A tryptophan, the second of an adjacent pair, stood at the heart of this site on a cysteine methyltransferase from an Actinomycetes bacterium. The sequence shown may be a single domain of that protein. The binder was a nanobody, and every structure and binding effect described here came from computation rather than measurement.

Target: MLDIIRSLREGEVVTYGDIAHDAGYPGLARHVGHLLASTNEALAWWRVVNSMGRLVPGSEAEQRALLAAEGVLCAGDRVRSANYGRFSSRS

Starting nanobody: QVQLVESGGALVQPGGSLRLSCAASGFISNINRMRWYRQAPGKEREWVAGMTVAENPTSYEDSVKGRFTISRDDARNTVYLQMNSLKPEDTAVYYCNVKMSQQYWGQGTQVTVSS

A model of the two together, with the target as the first chain:
Amino acid sequence: MLDIIRSLREGEVVTYGDIAHDAGYPGLARHVGHLLASTNEALAWWRVVNSMGRLVPGSEAEQRALLAAEGVLCAGDRVRSANYGRFSSRS
Amino acid sequence: QVQLVESGGALVQPGGSLRLSCAASGFISNINRMRWYRQAPGKEREWVAGMTVAENPTSYEDSVKGRFTISRDDARNTVYLQMNSLKPEDTAVYYCNVKMSQQYWGQGTQVTVSS
Repeated sequence: MLDIIRSLREGEVVTYGDIAHDAGYPGLARHVGHLLASTNEALAWWRVVNSMGRLVPGSEAEQRALLAAEGVLCAGDRVRSANYGRFSSRS
Repeated sequence: QVQLVESGGALVQPGGSLRLSCAASGFISNINRMRWYRQAPGKEREWVAGMTVAENPTSYEDSVKGRFTISRDDARNTVYLQMNSLKPEDTAVYYCNVKMSQQYWGQGTQVTVSS
């Protein structure tokens, strides 16, 4: 799971479920959320949202600002579109 | 086990500048996110600025962008908020926040912008 999160790039948004699936543990999306919340490792936490595109509770304003700097569009507390990943509208 | 002490809050005239400091004791080397919040009387506490260790991005609330700058000095375990072109609406108690496995808050420092 950590290697997948480390590989996320500017303008890429994925879900907790996407990370769990790519790590070979489909259905463990909550475990990814706990890992991000509890790790001491400096990870690009702002690039991970839930399956509905909802931003991290309690960090919405900060996450939105970080995502906006990467060209990711949000509507309220949800990701609307990104350049790469789950919410990409490109091509 | 992390303790945060803010300082530098003062009364300042509109257009003035102020630099807030947040000194951390304890395990500052494990901090992933450093933030400043503010709370004006009768309002909810709001996020103002943030710095994330991963890739070192800084971010700002729209109303302070271009006027406020967050920075840090790792050797001194200190986070700063440089505030320029201050406005009366910037009047608030400013709080330092750091996140590791859990969040830690300082007690706040009062900033008052008034003529």

Both chains are numbered sequentially, without antibody numbering. The tryptophan was target Trp46, which followed a loop running from Thr39 to Ala44 and lay near a helix carrying Glu62, Ala65 and Leu66. The nanobody's CDR2 covered Trp46, CDR1 reached both loop and helix, and CDR3 touched Ala37. All changes were made to the nanobody, each trial starting from the best design so far, the incumbent.

## Trial 1: positions 32 and 33

N32S + R33L, both in CDR1, was predicted to bind worse. Asn32 had hydrogen-bonded to the backbone of target Thr39 and Ala42. Arg33 had rested on target Trp45, hydrogen-bonded to target Ser59 and formed a salt bridge with Glu62. Serine has less reach and leucine no charge, so either could have mattered, but the variant's placement was too uncertain to tell.

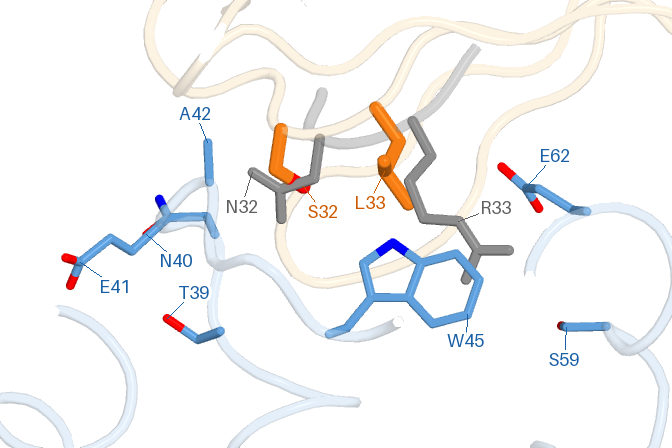
N32S + R33L near target Thr39, Ala42, Trp45 and Glu62, with old side chains gray, new ones orange and target residues blue. In every panel, a dashed line is a polar contact in that particular model; the text counts only contacts that most of the models share.

## Trial 2: position 59

S59I, in CDR2, was predicted to be tolerated, with no clear gain. Isoleucine lay against target Ala65 and Leu66 just as serine had. Elsewhere, binder Asn32 and Arg33 lost hydrogen bonds while Ser101 gained one, perhaps offsetting any benefit of a greasier side chain. The starting design remained the incumbent.

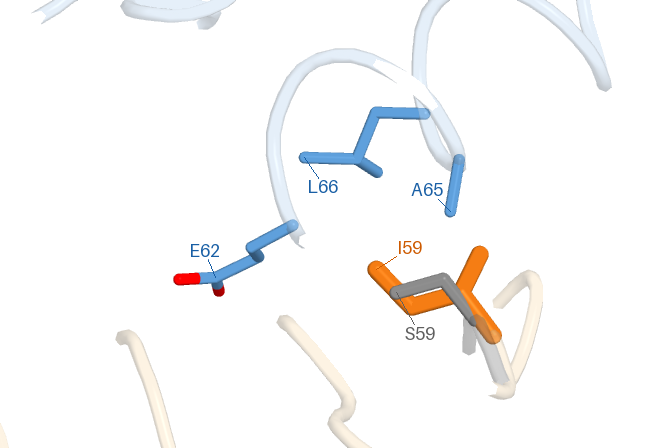
S59I beside target Glu62, Ala65 and Leu66.

## Trial 3: positions 57 and 101

With P57K + S101Y, the nanobody was predicted to bind better. In CDR2, Lys57 kept proline's packing on target Trp46 and Leu66 and added a salt bridge to Glu70, despite approaching the positive Arg47. Lysine can do both because its charge sits on a long hydrocarbon stem. In CDR3, Tyr101 settled against target Asn40, which serine had only grazed. The gain could not be divided between the changes, and both were carried forward.

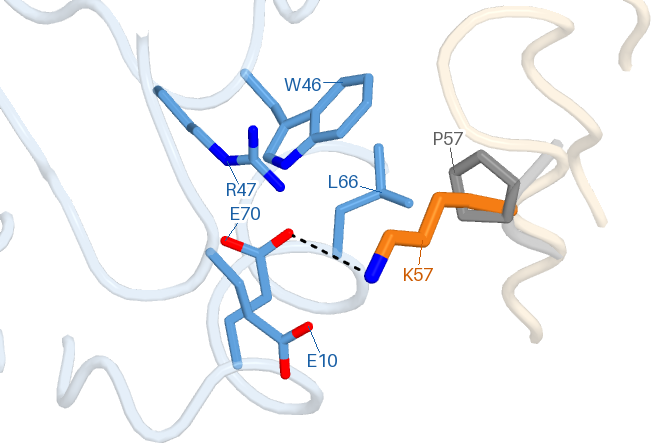
P57K among target Glu10, Trp46, Arg47, Leu66 and Glu70.

## Trial 4: positions 32 and 55

N32K + E55M was predicted to be damaging. Asn32 had bonded to the backbone of target Asn40, whereas lysine reached to Ser38 and Thr39. In CDR2, Met55 exchanged glutamate's salt bridge with target Arg47 for nonpolar contact with Ala42, Leu43 and Trp46. The whole nanobody shifted, and its Val53 and Ala54 lost packing. The new contacts apparently did not repay these losses, and the incumbent stood.

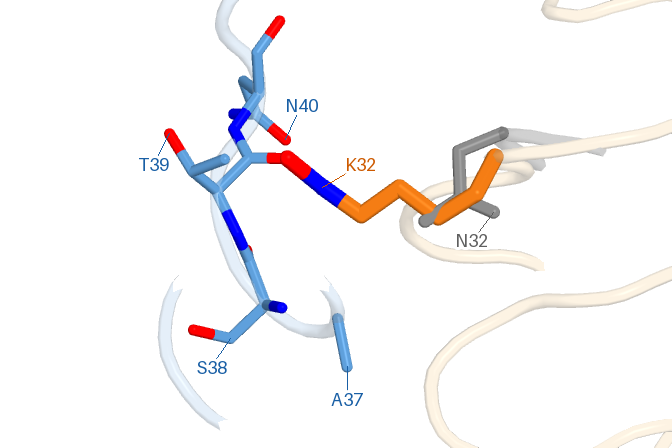
N32K near target Ala37 to Asn40, with the old binder laid onto the new pose.

## Trial 5: position 54

A54R, a single change in CDR2, was predicted to be advantageous. Alanine had touched target Ala42, Leu43 and Trp46. Arginine kept those partners, extended over Ala44 and Arg6, and hydrogen-bonded to the Arg6 backbone. Two arginines might be expected to repel, but a backbone carbonyl can accept a hydrogen bond whatever its side chain's charge. Added reach probably explained the gain, and Arg54 joined the incumbent.

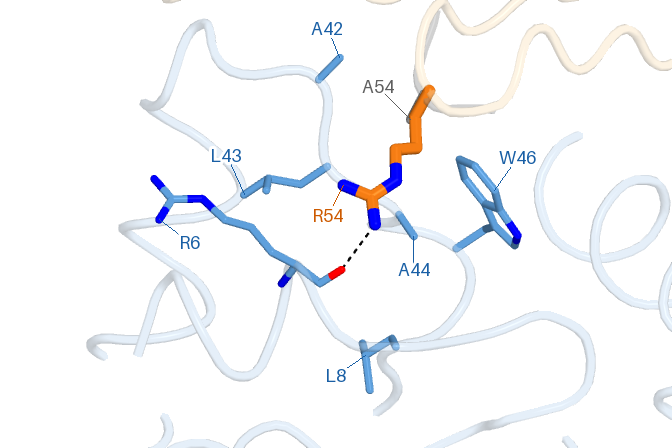
A54R with target Arg6, Ala42, Leu43, Ala44 and Trp46.

## Trial 6: positions 32 and 53

The variant carrying N32Q + V53S was predicted to bind better. Glutamine, an amide one carbon longer than asparagine, bonded to the backbone of target Thr39 and Glu41 instead of Asn40. In CDR2, Ser53 largely gave up valine's contact with target Ala42. Binder Arg33 lost its hold on Trp45 and Glu62, while binder Arg35 gained a hydrogen bond to target Ser59. A better fit to the loop was plausible, though neither change was tested alone. Both were kept.

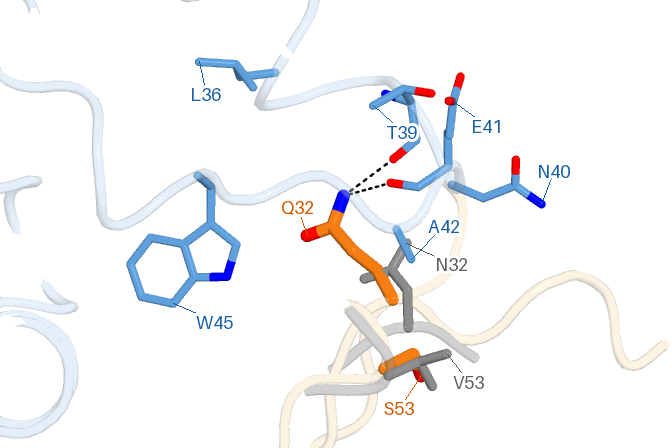
N32Q + V53S beside target Thr39 to Ala42 and Trp45.

## Trial 7: position 54

R54M was predicted to bind worse. Methionine still covered target Ala42, Leu43, Ala44 and Trp46, but neither touched Arg6 nor bonded to its backbone. This suggested that arginine's polar tip contributed something that a long nonpolar chain could not supply. Arg54 stayed.

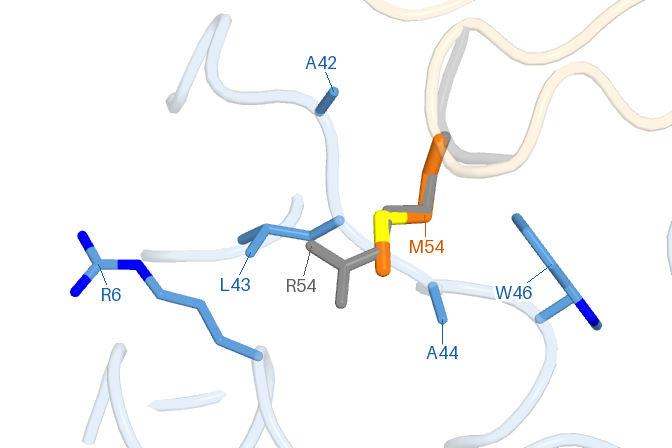
R54M with target Arg6, Ala42 to Ala44 and Trp46.

## Trial 8: positions 59 and 99

S59D + K99R was predicted to be severely damaging. Binder Ser59 had lain against target Leu66, and Lys99 in CDR3 had bonded to the backbone of Ala37 and Thr39. No reliable arrangement emerged for the variant, which was dropped. Aspartate may have been ill suited to a nonpolar spot near target Glu62, or arginine's broad tip may have fitted the backbone poorly.

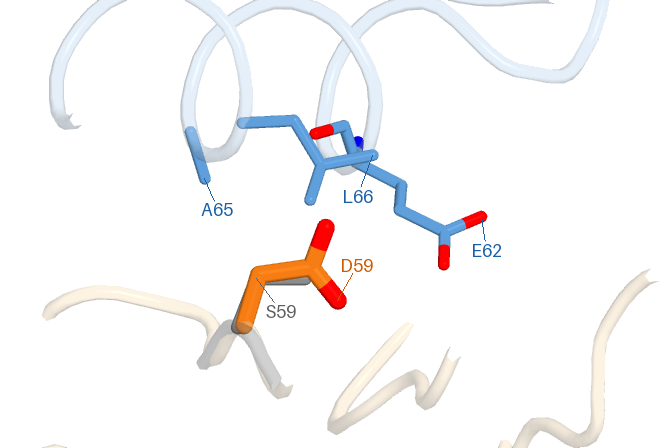
S59D near target Glu62, Ala65 and Leu66, with the variant laid onto the earlier design's pose.

## Trial 9: positions 55 and 101

After E55F + Y101D, the nanobody was predicted to bind far worse. Glu55 had paired with target Arg47, and Tyr101 had covered Thr39 and Asn40 while hydrogen-bonding to the latter. Phenylalanine cannot form a salt bridge, and aspartate lacks tyrosine's broad face. Either loss could have been responsible, since the model gave no dependable view of the new contacts. Neither change was retained.

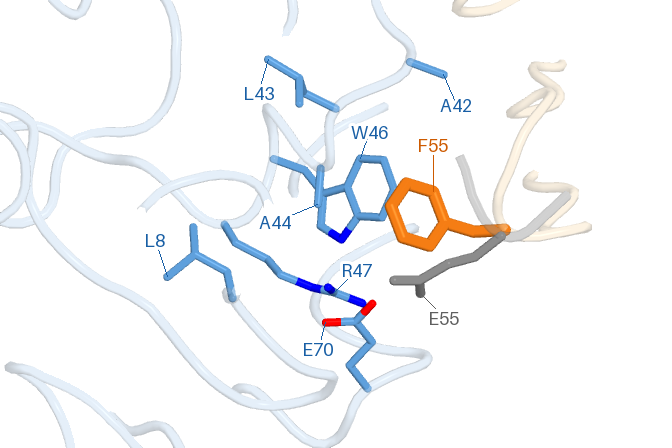
E55F near target Leu43, Trp46, Arg47 and Glu70.

## Trial 10: positions 29 and 100

S29H + M100L was predicted to bind much worse. In CDR1, Ser29 had hydrogen-bonded to target Asn40, whereas histidine found no stable partner. In CDR3, leucine only brushed Thr39 and Asn40, like methionine before it. Binder Lys99 and Tyr101 both lost contact with Thr39, and Arg35 lost its bond to target Ser59. A looser grip on the loop was a possible cause, although the contacts hardly explained so large a drop. The incumbent held.

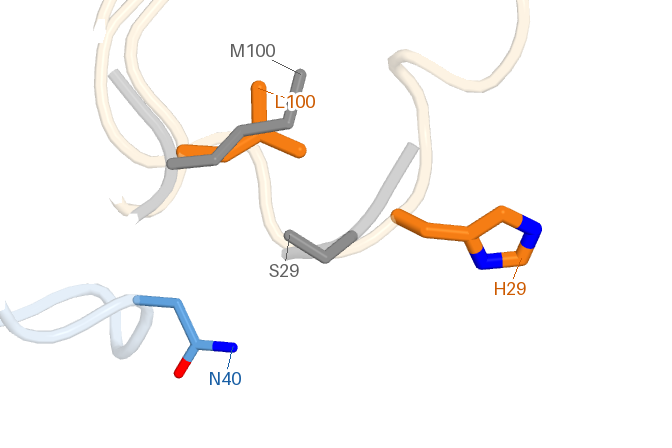
S29H + M100L around target Asn40.

## Trial 11: positions 54 and 101

R54A + Y101S restored two starting residues and was predicted to be damaging. Ala54 no longer reached target Arg6 or Ala44, and Ser101 merely skimmed the loop where tyrosine had packed and hydrogen-bonded. Binder Arg33 recovered its original contacts, evidently without compensating. The result agreed with trials 3 and 5 but did not isolate tyrosine's contribution. Both larger residues stayed.

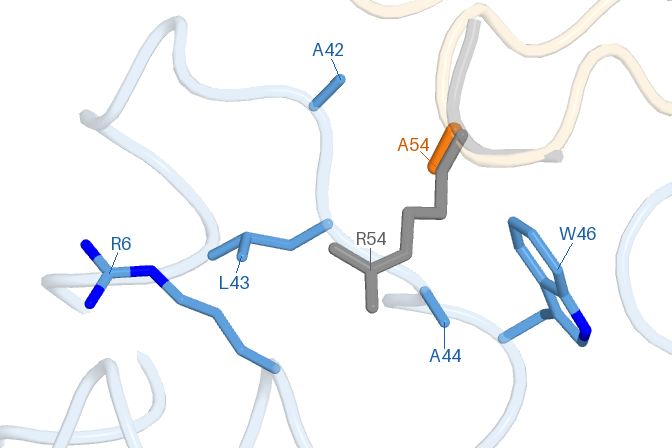
R54A with target Arg6, Ala42 to Ala44 and Trp46.

## Trial 12: positions 51 and 57

The CDR2 pair M51K + K57V was predicted to bind worse. Met51 had only grazed target Glu62, and lysine made no lasting contact despite its complementary charge. In the incumbent, Lys57 bridged to both Glu10 and Glu70 on the target. Valine lost these salt bridges and the packing on Trp46, keeping only Leu66. That seemed the likelier cause, though Lys51 might also have disturbed CDR2. The pair was discarded.

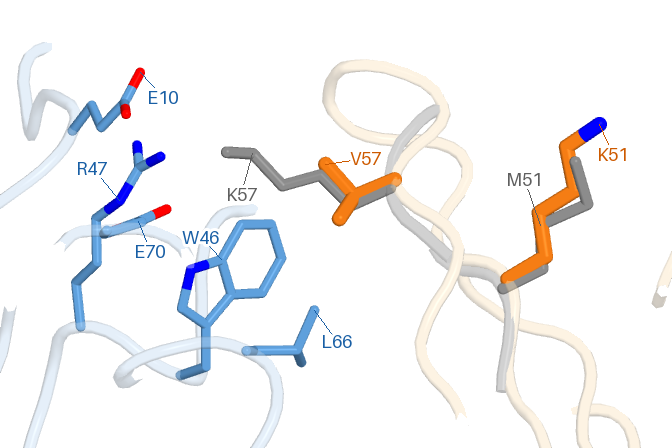
M51K + K57V with target Glu10, Trp46, Arg47, Leu66 and Glu70.

## Trial 13: positions 30 and 52

N30E + T52K was predicted to be highly damaging. Asn30 in CDR1 had leaned on target Asn40, and Thr52 in CDR2 had nestled against Trp46 and Leu66. A long, charged lysine may have crowded that nonpolar spot, while glutamate brought negative charge toward a loop containing Glu41. With no trustworthy placement for the variant, both explanations remained conjecture, and the incumbent was unchanged.

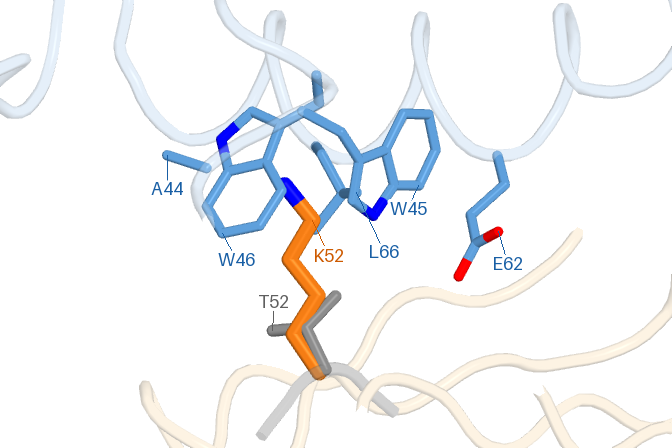
T52K near target Trp46, Glu62 and Leu66, with the variant laid onto the earlier design's pose.

## Trial 14: positions 30 and 35

With N30L + R35W in CDR1, the design was predicted to bind far worse. Leucine replaced the polar side chain beside target Asn40. Tryptophan replaced an arginine that had formed a salt bridge with target Glu62 and a hydrogen bond with target Ser59. A bulky, neutral ring seemed a poor substitute there, but the variant's position was unresolved and the changes could not be separated. Both were rejected.

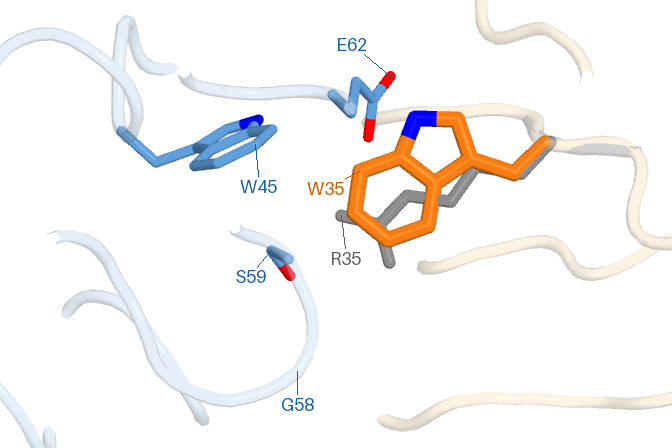
R35W near target Trp45, Ser59 and Glu62, with the variant laid onto the earlier design's pose.

## Trial 15: positions 53 and 57

S53I + K57I was predicted to bind much worse. Ser53 had scarcely met target Ala42, and the similarly branched valine had been accommodated at that position earlier. Suspicion therefore fell more on the loss of Lys57, since isoleucine could not pair with target Glu10 or Glu70. This echoed trial 12, although here the variant could not be placed with any certainty. It was not kept.

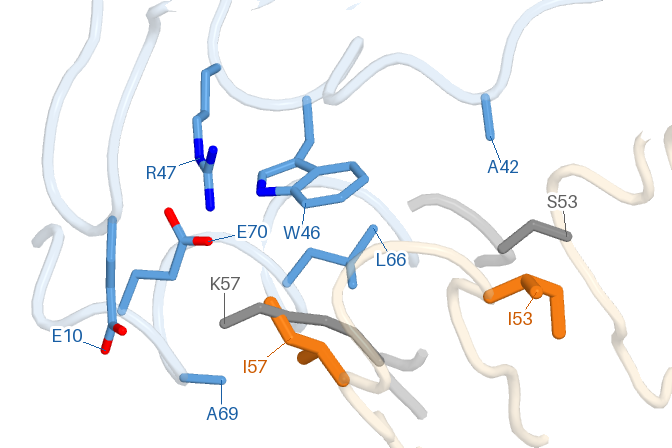
S53I + K57I with target Glu10, Ala42, Trp46, Leu66 and Glu70.

## Trial 16: position 32

Q32Y alone was predicted to be strongly damaging. Tyrosine kept a hydrogen bond to the backbone of target Thr39 and lay across Asn40, Glu41 and Ala42, but lost glutamine's bond to Glu41. Binder Arg35 and Lys99 also lost hydrogen bonds, and Arg54 its packing on target Arg6. The ring may have gained local contact at the expense of the wider fit. Gln32 remained.

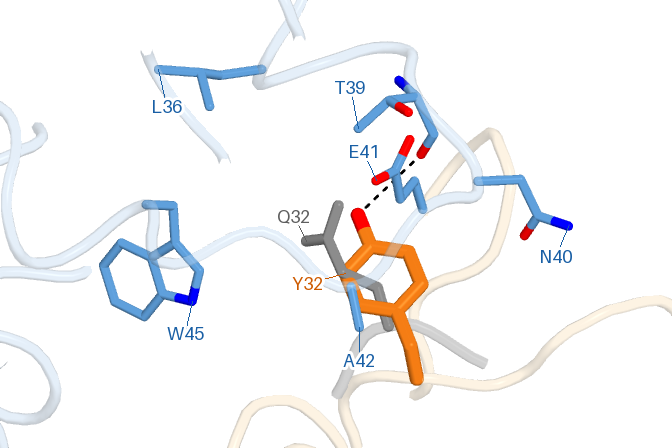
Q32Y beside target Thr39 to Ala42 and Trp45.

## Trial 17: position 32

The Q32K variant was predicted to bind far worse. Lysine likewise kept the bond to target Thr39 and lost the one to the Glu41 backbone, packing against Glu41 and Ala42 without forming a salt bridge. Binder Asn30, Arg35 and Arg54 lost contacts too. An amide can both donate and accept hydrogen bonds, whereas lysine only donates, which may explain its poorer fit. The incumbent was retained.

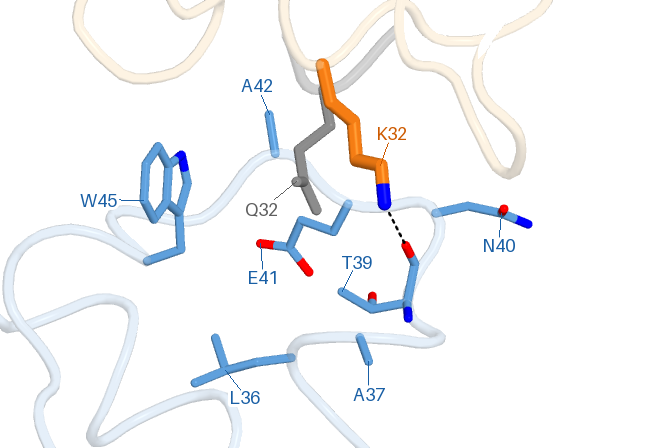
Q32K beside target Ala37, Thr39 to Ala42 and Trp45.

## The final design

The best design overall came from trial 6 and carried N32Q + V53S + A54R + P57K + S101Y. It was predicted to bind far better than the starting nanobody, with a confidently modelled interface.

Final nanobody: QVQLVESGGALVQPGGSLRLSCAASGFISNIQRMRWYRQAPGKEREWVAGMTSRENKTSYEDSVKGRFTISRDDARNTVYLQMNSLKPEDTAVYYCNVKMYQQYWGQGTQVTVSS

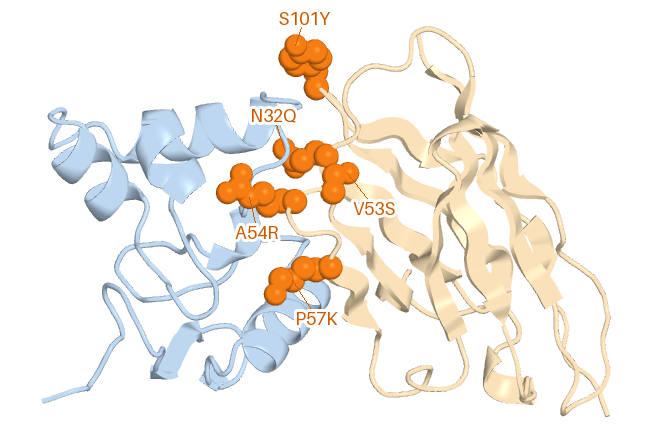
The final complex, with the target pale blue, the binder pale orange and side chains that differ from the start as orange spheres.

## What this target wants from a binder

Around target Trp46, the predictions favored long side chains with nonpolar stems and charged tips: arginine at binder position 54 to reach the Arg6 backbone, and lysine at 57 to meet Glu10 and Glu70. Along the target's loop they favored an amide at 32, with glutamine in the best design, and probably tyrosine at 101. Single changes supported the choices at 54 and 32, while the others rested on paired changes.

The favored design also kept compact Thr52 against target Trp46 and Leu66, Glu55 opposite Arg47, Arg35 opposite Glu62, and Ser29, Asn30 and Lys99 along the loop and its approach. Framework Trp47, never varied, covered target Ala61, Glu62 and Ala65. Binder position 59 accepted serine or isoleucine.

The predictions argued against tyrosine or lysine at 32, a short or purely nonpolar residue at 54 and, less directly, replacing the charged residues at 35, 55 and 57 with hydrophobic ones. Extra packing was generally not predicted to help when it cost a hydrogen bond or salt bridge.